# Designing a binder for Excinuclease ABC subunit A

The target is excinuclease ABC subunit A from Caulobacteraceae.

Target sequence: MPLALIVALAPSVSTTALAAGRDDRINFPVADVLNNPEFKDKLPAGVRFYFGSQKGRVSKTLGETHTNKKTNAFKKSDKTACEWAMLSALIAIGEDARSRGGNAVVGIKSNYKGDETVSNDTYVCGAGGIMAGVALKGTVAVVR

Starting binder: VNEGEAFDSSDDDFDLLQEAYATGDRDLLRQAIAAAEEMAREDPENAGNWRDAARILRERLREV

Backbone model:
């Protein structure tokens, strides 16, 4: 068969700040943040977090929530910096959920620099020499 | 249209801080320091982290 043109649908978005600083996209376990004893008292009380296709018993939804958090990564491992950024992101969406009368955020996915990644057990972190970043999207809900 | 993420200037600040630190350009370092200090006021949940970033950038500025 002669050439079939396969059109790449997404034009690549070239970063205008090419390689000026490191921004590695790393998948880290969500459990390392949610189950971290150091973070236990920092997470919003009474809020459950459901990633990707994880099922909660949703009785109603209260709208979309999103966050984009950055943290200092200087002299920290990528994992440590990313866990603090993820903690900050979870606090933000969890407090937003509580403010709307919700007790959960469902359908959570990563949205780092606009790139959506759906995973039940990982989040995406952008790690560099001085900063790390985590962005999340989800739906505020009431679960039983 | 959501107020929290409609204009994501924090990604631009992230990239500025990374570039300034990596290159050591004095003008970029001054801009990055000012941006980090502004973010400490605008993002109180992470103000300590932004202030630490500003301090680190000032240390780098003294080295270059």
């Amino acid at each position: 068969m002669p050439l079939a043109l396969i059109v790449a649908l997404a034009p690549s978005v070239s970063t205008t700040a090419l390689a000026a600083g490191r921004d590695d996209r790393i998948n880290f376990p969500v459990a390392d943040v949610l189950n971290n004893p150091e973070f236990k008292d920092k997470l919003p009380a009474g809020v459950r977090f459901y990633f990707g296709s994880q099922k909660g018993r949703v009785s109603k939804t209260l709208g979309e929530t999103h966050t984009n958090k950055k943290t200092n990564a200087f002299k920290k491992s990528d994992k440590t910096a990313c866990e603090w950024a993820m903690l900050s992101a979870l606090i933000a969406i969890g407090e937003d959920a509580r403010s709307r009368g919700g007790n959960a955020v469902v359908g959570i996915k990563s949205n780092y620099k606009g790139d959506e990644t759906v995973s039940n057990d990982t989040y995406v972190c952008g790690a560099g020499g001085i900063m790390a970043g985590v962005a999340l999207k989800g739906t505020v809900a009431v679960v039983r | 249209v959501n107020e929290g993420e409609a204009f994501d200037s924090s990604d631009d600040d992230f990239d500025l801080l990374q570039e300034a630190y990596a290159t050591g350009d004095r003008d970029l370092l001054r801009q990055a320091i000012a941006a980090a200090e502004e973010m400490a006021r605008e993002d109180p949940e992470n103000a300590g982290n932004w202030r630490d970033a500003a301090r680190i950038l000032r240390e780098r500025l003294r080295e270059v």

Both the structures and the binding outcomes described here are computed, and no experiment has tested them.

## Where helix 3 begins

Up, down, or flat: predicted binding after Asn49Thr? Up, and by a large margin over the starting design. Position 49 sits near the start of the binder's helix 3, where the old Asn has no steady contact with the target. The new Thr hydrogen-bonds to the backbone of the target's Lys70 and packs against Lys70 and Thr71. Nearby, the binder's Glu45 and Asn46 also pick up contacts with target residues Asn68 and Lys69, while Phe14 and Gln18 give up a few of theirs. Thr is small and carries both a hydroxyl and a methyl group, which probably lets it do both jobs at once. Thr49 is carried forward.

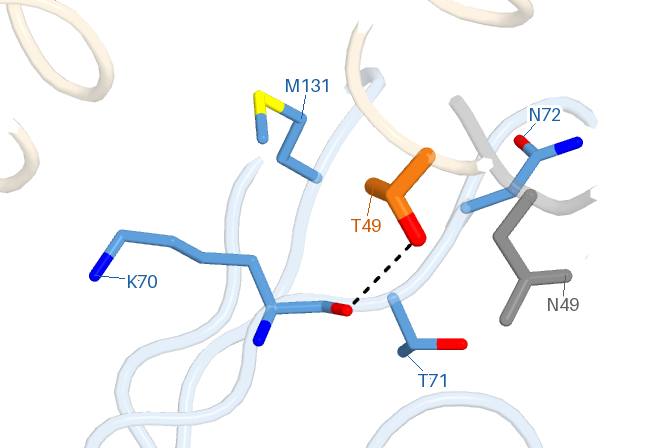
Asn49Thr beside the target's Lys70, Thr71, Asn72 and Met131, with the old side chain in gray, the new one in orange and the target in blue. Dashes in these pictures mark polar contacts in a single prediction; the text goes by what most predictions agree on, which may be fewer bonds.

## The far end of helix 1

Is Ala22Ile + Thr23Met an upgrade over the current lead for binding? No, it's a predicted downgrade, and a plain one. In the lead, the binder's Ala22 rests on the target's Ala20, and Thr23 has no steady contact. Ile22 makes only a glancing contact with the target's Gly21, while Met23 reaches Ala19. The larger side chains bring little new contact for their size, though that alone doesn't fully explain the drop. The lead keeps Ala22 and Thr23.

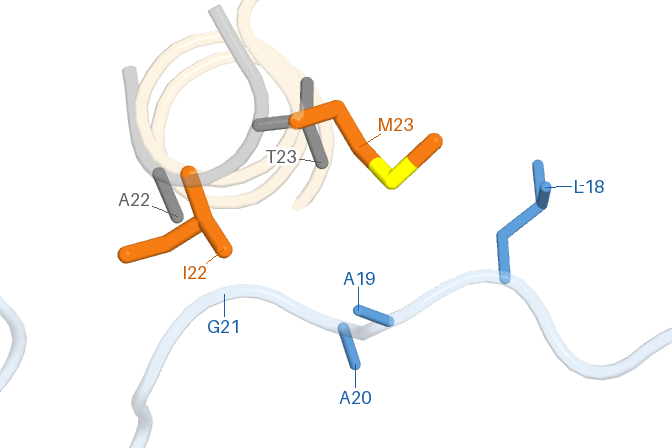
Ala22Ile + Thr23Met near the target's Leu18, Ala19, Ala20 and Gly21.

## The middle of helix 1 and the loop before helix 3

Would Phe14Tyr + Glu45Asp hurt how this binder sticks to the target? Yes, it's predicted to hurt, clearly though not drastically. On helix 1, Phe14 packs on the target's Lys70, Met131 and Ala132. Tyr14 keeps those and adds hydrogen bonds to Asp23, Tyr112 and the backbone of Gly126, so on paper it gains. In the loop, Glu45 holds the target's Lys69 through a salt bridge and a backbone hydrogen bond; Asp45 hardly meets it. Asp's shorter side chain may fall short of the lysine, but the two changes were never separated. Neither is kept.

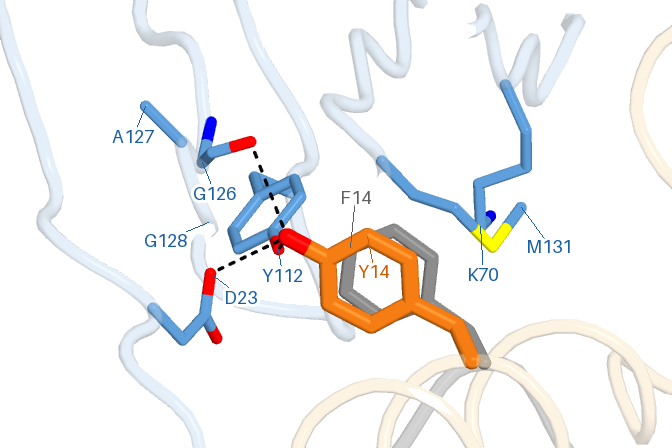
Phe14Tyr among target residues including Asp23, Lys70, Tyr112, Gly126 and Met131.

Is the Asp15Glu + Asn46Gly variant worse at binding than the current lead? Yes, far worse, according to the model. In the lead, helix 1's Asp15 forms a salt bridge with the target's Lys113, although it also lies near the like-charged Asp23. In the loop, Asn46 hydrogen-bonds to the backbone of the target's Asn68 and Lys70 and packs on Lys69. The variant has no dependable modelled placement, so its new contacts can't be read. Gly46 has no side chain to replace what Asn46 was doing, which may be part of the loss. The lead stands.

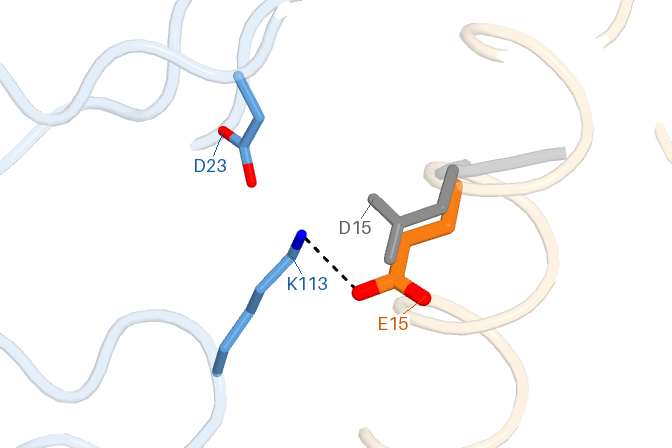
Asp15Glu near the target's Asp23 and Lys113.

Is the Leu17Phe + Glu45Ser variant a stronger binder than the current lead? No, it's predicted to be weaker, by a plain margin. Leu17, on helix 1, only grazes the target's Ile130 and Met131, and Phe17 packs more firmly on Met131. In the loop, Ser45 loses all of Glu45's hold on the target's Lys69, and the neighboring Asn46 loses its contacts with Asn68, Lys69 and Lys70. Ser has no negative charge to offer a lysine, a likely cost that the extra aromatic contact doesn't appear to cover. Both changes are dropped.

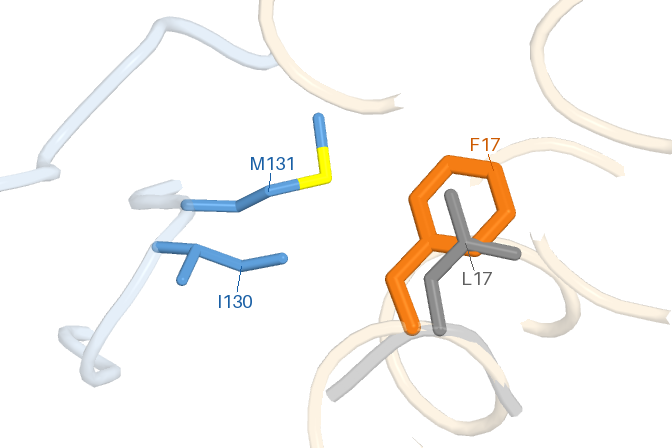
Leu17Phe against the target's Ile130 and Met131.

Does Leu17Tyr + Glu19Leu sacrifice binding strength? Yes, a great deal of it is predicted to go. Both positions are on helix 1, and both touch the target only lightly in the lead: Leu17 at Ile130 and Met131, Glu19 at Ala20 and Gly21. With such modest contacts at stake, the size of the fall is surprising. The model finds no trustworthy pose for the variant, so the contacts leave the result unexplained. Leu17 and Glu19 stay.

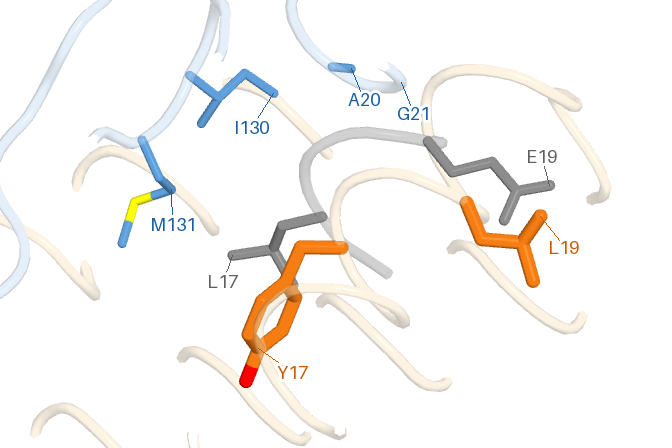
Leu17Tyr + Glu19Leu near the target's Ala20, Gly21, Ile130 and Met131.

## Along the face of helix 1

Up, down, or flat: predicted binding after Ser10Ile + Leu17Gly? Up, by a plain margin. Ser10 hydrogen-bonds to the target's Lys70, and Ile10 packs on that same residue instead. Gly17 still brushes Ile130 but no longer reaches Met131. Elsewhere, the binder's Gln18 now packs on the target's Gly21, Thr49 on Met131 and Asp52 on Asn72, while Trp50 comes off Lys70. Ile10 may profit from lying along the greasy part of the lysine side chain, but the pair can't be split. Both changes join the lead.

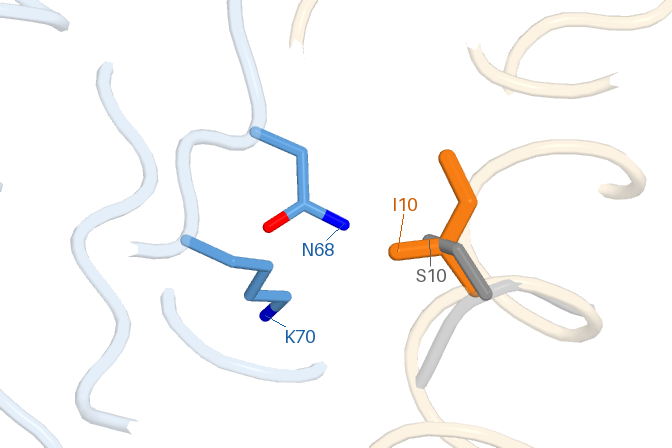
Ser10Ile beside the target's Asn68 and Lys70.

Is Phe14Trp + Gln18Trp an upgrade over the current lead for binding? No, it's a downgrade, and a large one by prediction. Phe14 sits on the target's Lys70, Met131 and Ala132, while Gln18 hydrogen-bonds to the backbone of Gly129, Ile130 and Met131. With two Trp residues, the whole binder shifts. Trp14 packs on Ile130 and Met131, Trp18 on Gly129 and Ile130, and the backbone hydrogen bonds from position 18 are gone. So is the bond between the binder's Asp11 and the target's Asn68. Two bulky rings are probably too much for the space available. Phe14 and Gln18 remain.

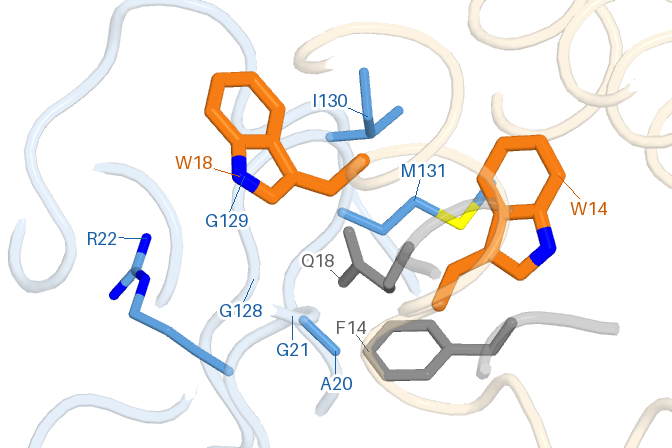
Phe14Trp + Gln18Trp around target residues including Arg22, Gly128, Gly129, Ile130 and Met131.

Would Ile10Leu + Phe14Ile hurt how this binder sticks to the target? Yes, it's predicted to hurt badly. In the lead, Ile10 packs on the target's Lys70, and Phe14 covers Lys70, Met131 and Ala132. Both replacements are still hydrophobic, yet the model can't place the variant reliably, so there are no new contacts to compare. Ile14 is smaller than Phe and lacks its aromatic ring, so it may cover that patch less well. The lead is unchanged.

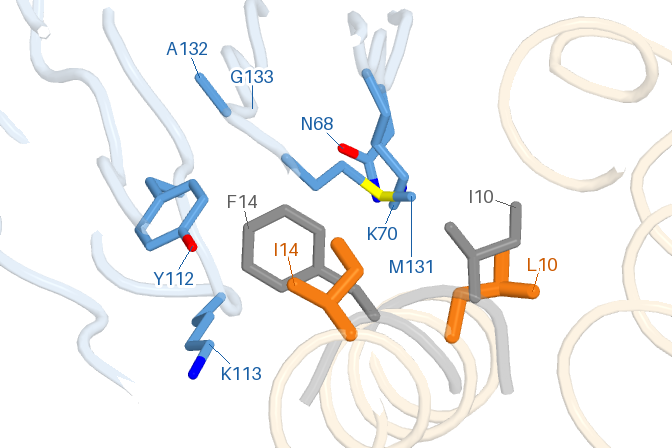
Ile10Leu + Phe14Ile near target residues including Asn68, Lys70, Lys113, Met131 and Ala132.

Is the Phe7Gln + Gln18Asn variant worse at binding than the current lead? No, it's predicted to be better, by a plain margin. Near the start of helix 1, Phe7 packs on the target's His66, Thr67 and Asn68, and Gln7 keeps only Asn68. Asn18 gives up packing on Gly21 and Met131 but holds all three hydrogen bonds to the backbone of Gly129, Ile130 and Met131. A polar side chain may suit the polar surroundings at position 7, and Asn18 seems to do the essential work of Gln18 with less bulk. How much each change contributes is unknown, and both are carried forward.

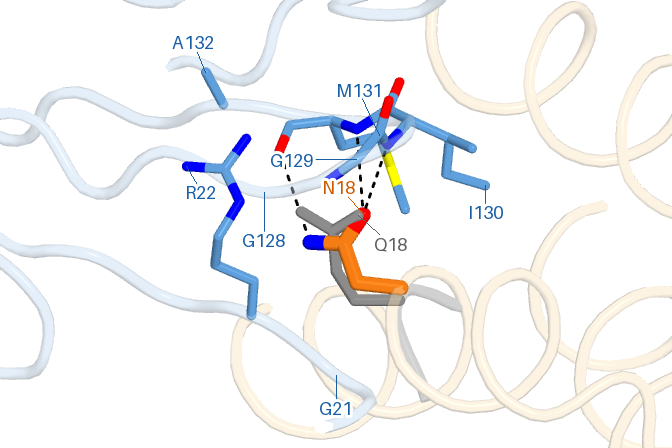
Gln18Asn along target residues Gly128, Gly129, Ile130 and Met131.

Is the Phe14Arg + Asn18Leu variant a stronger binder than the current lead? No, it's much weaker in the prediction. The binder moves to a different pose, where Arg14 packs on the target's Gly128 and Gly129, and Leu18 on Phe74, Gly129 and Ile130. Asn18's backbone hydrogen bonds disappear, as do Asp11's bond to Asn68 and Asp15's salt bridge with Lys113. New contacts from the binder's Asp43 and Glu45 don't make up for them. Arg14 would bring a positive charge to a spot beside the target's Lys70, which likely disfavors the old pose. The lead keeps Phe14 and Asn18.

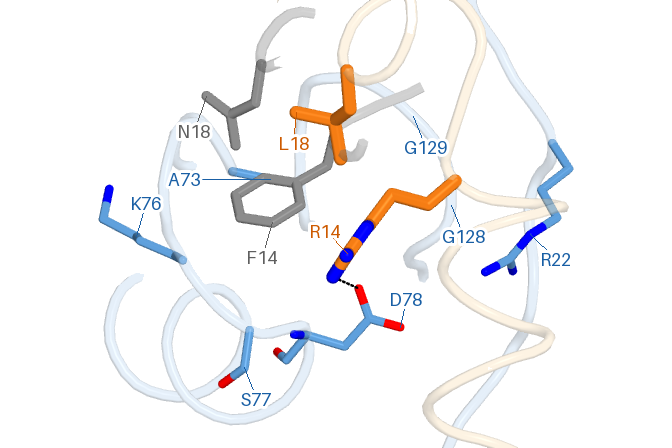
Phe14Arg + Asn18Leu near target residues including Arg22, Lys76, Gly128 and Gly129, with the old binder laid onto the new pose.

## From the N-terminal tail inward

Does Asn2Ser sacrifice binding strength? No, strength is predicted to hold about level. Position 2 lies in the tail before helix 1, and neither Asn nor Ser makes a steady contact with the target. Around it, the binder's Gln7 gains a hydrogen bond to the target's Asn68, and Glu19 stops packing on Gly21. One small polar residue replacing another, away from the target, would be expected to matter little. The change isn't adopted here.

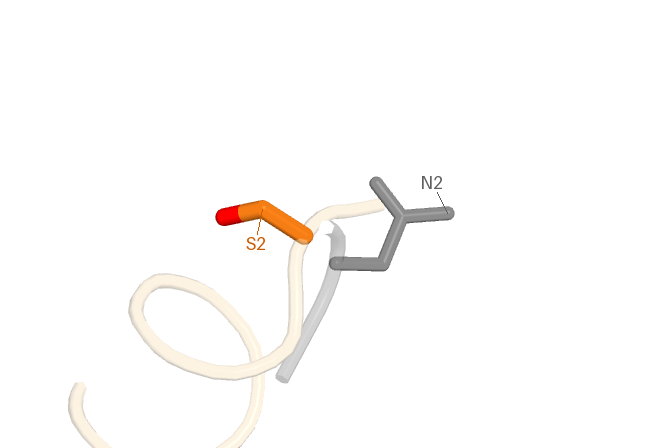
Asn2Ser in the binder's tail, with no target residue close enough to be drawn.

Up, down, or flat: predicted binding after Glu3Phe? Down, and steeply. Glu3, at the start of helix 1, hydrogen-bonds to the target's His66 and packs on it. Phe3 has no steady contact at all, the pose shifts, and the binder's Asn18 loses its hydrogen bond to the backbone of Gly129. Phe's side chain can't replace the hydrogen bond that Glu makes, which likely contributes. This is a single change, so the predicted loss belongs to it alone. Glu3 stays.

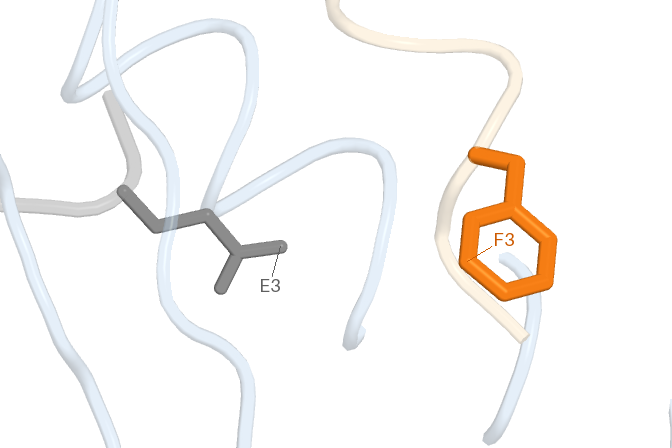
Glu3Phe with the old binder laid onto the new pose and no target residue close enough to be drawn.

Is Asp11Thr + Glu19His + Thr49Tyr an upgrade over the current lead for binding? No, it's a downgrade, and the predicted drop is large. In the lead, Asp11 hydrogen-bonds to the target's Asn68, forms a salt bridge with Lys70 and packs on Lys113. Glu19 packs on Gly21, while Thr49 bonds to the backbone of Lys70 and packs on Lys70, Thr71 and Met131. The variant's pose is too uncertain to interpret. Thr11 lacks the negative charge for a salt bridge, a probable loss, but the three changes can't be untangled. None is kept.

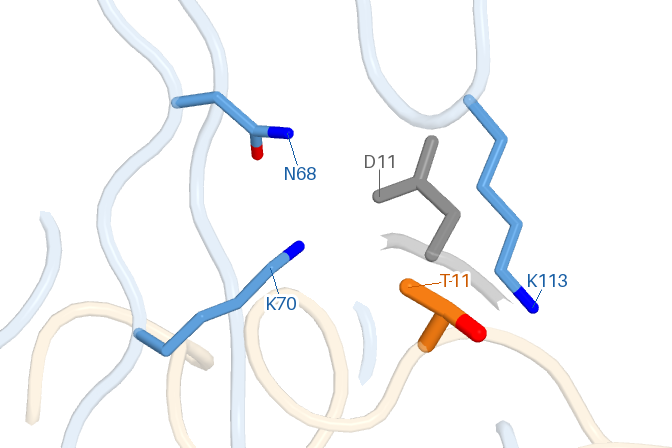
Asp11Thr near the target's Asn68, Lys70 and Lys113, with the variant laid onto the earlier design's pose.

Would Asn2Ser + Asp8Arg + Ala47Arg hurt how this binder sticks to the target? No, it should help, by a plain margin in the model. Position 8 is on helix 1 and position 47 on helix 3, and none of the three residues has a steady target contact before or after. The visible differences are indirect: the binder's Gln7 gains a hydrogen bond to the target's Asn111, and Glu19 leaves Gly21. Asn2Ser alone came out level, so the gain seems to depend on one or both arginines, but the contacts don't show how. All three changes enter the lead.

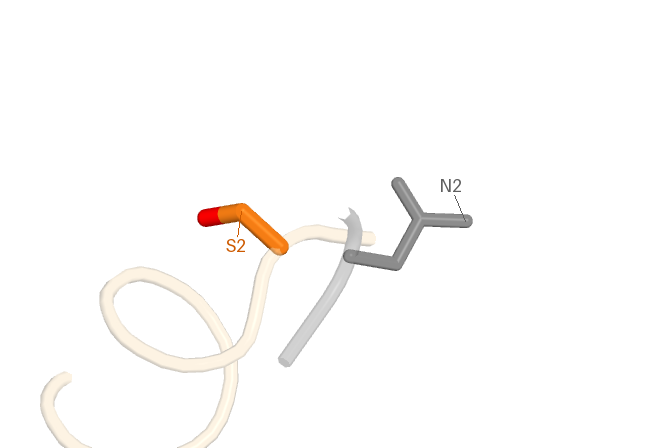
Asn2Ser in the binder's tail, with no target residue close enough to be drawn.

Is the Asn18Thr variant worse at binding than the current lead? Yes, far worse by prediction. Asn18, midway along helix 1, hydrogen-bonds to the backbone of the target's Gly129, Ile130 and Met131. Thr18 keeps its packing on Gly128 but has just one such bond, to the backbone of Gly128. Gln7 also loses Asn111, Asp11 loses Asn68, and Phe14 loses Gly133. Thr lacks the amide group that Asn and Gln share, which probably explains why it can't keep the same set of bonds. Asn18 stays.

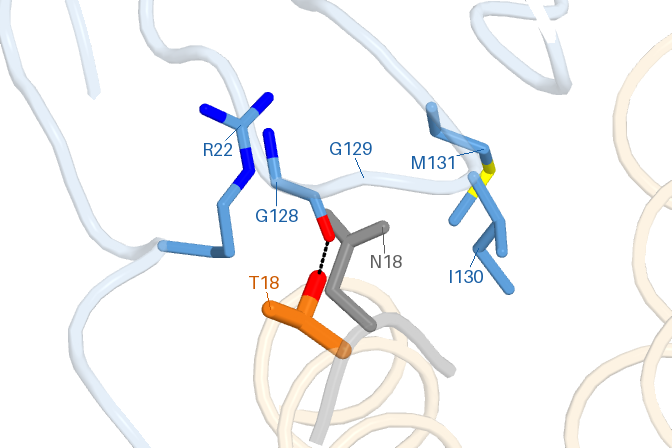
Asn18Thr beside the target's Arg22, Gly128, Gly129, Ile130 and Met131.

## What this target wants from a binder

The best design overall is the lead that includes Ser2, Arg8 and Arg47, and it is predicted to bind far more strongly than the starting binder.

Final binder: VSEGEAQRSIDDDFDLGNEAYATGDRDLLRQAIAAAEEMAREDPENRGTWRDAARILRERLREV

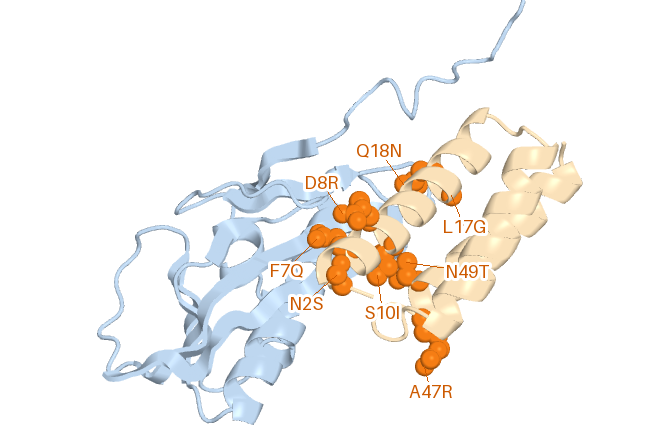
The whole final complex, with the target in pale blue, the binder in pale orange and the side chains that differ from the start as orange spheres.

The predictions favor a binder that lays helix 1 along the target and braces it with the loop at 45–46 and the start of helix 3. The best-supported lessons come from single changes. Position 49 favors a small Thr that can bond to the backbone of Lys70 while packing beside it. Position 18 favors an amide side chain, Asn or Gln, that bonds to the backbone from Gly129 to Met131; Thr fails there alone, and Trp and Leu fail in pairs. Position 3 favors Glu, facing His66, over Phe.

Other lessons are more tentative because the changes came together. Phe14 looks well matched to Lys70, Met131 and Ala132, since every design replacing it with Tyr, Trp, Ile or Arg is predicted to lose. Acidic side chains at 11 and 15 suit Lys70 and Lys113, and Glu45 suits Lys69, where both Asp and Ser appear in weaker designs. Asn46 is worth keeping for its bonds to the target's backbone. Position 10 accepts Ile against Lys70, and position 7 accepts a polar Gln. At position 17, Gly appears in a winning pair, while Phe and Tyr appear in losing ones.

What the predictions advise against is adding bulk along helix 1, placing a positive charge beside Lys70, or giving up side chains that bond to the target's backbone. Residues away from the interface can matter too, as the two arginines suggest, even when the contacts don't reveal why.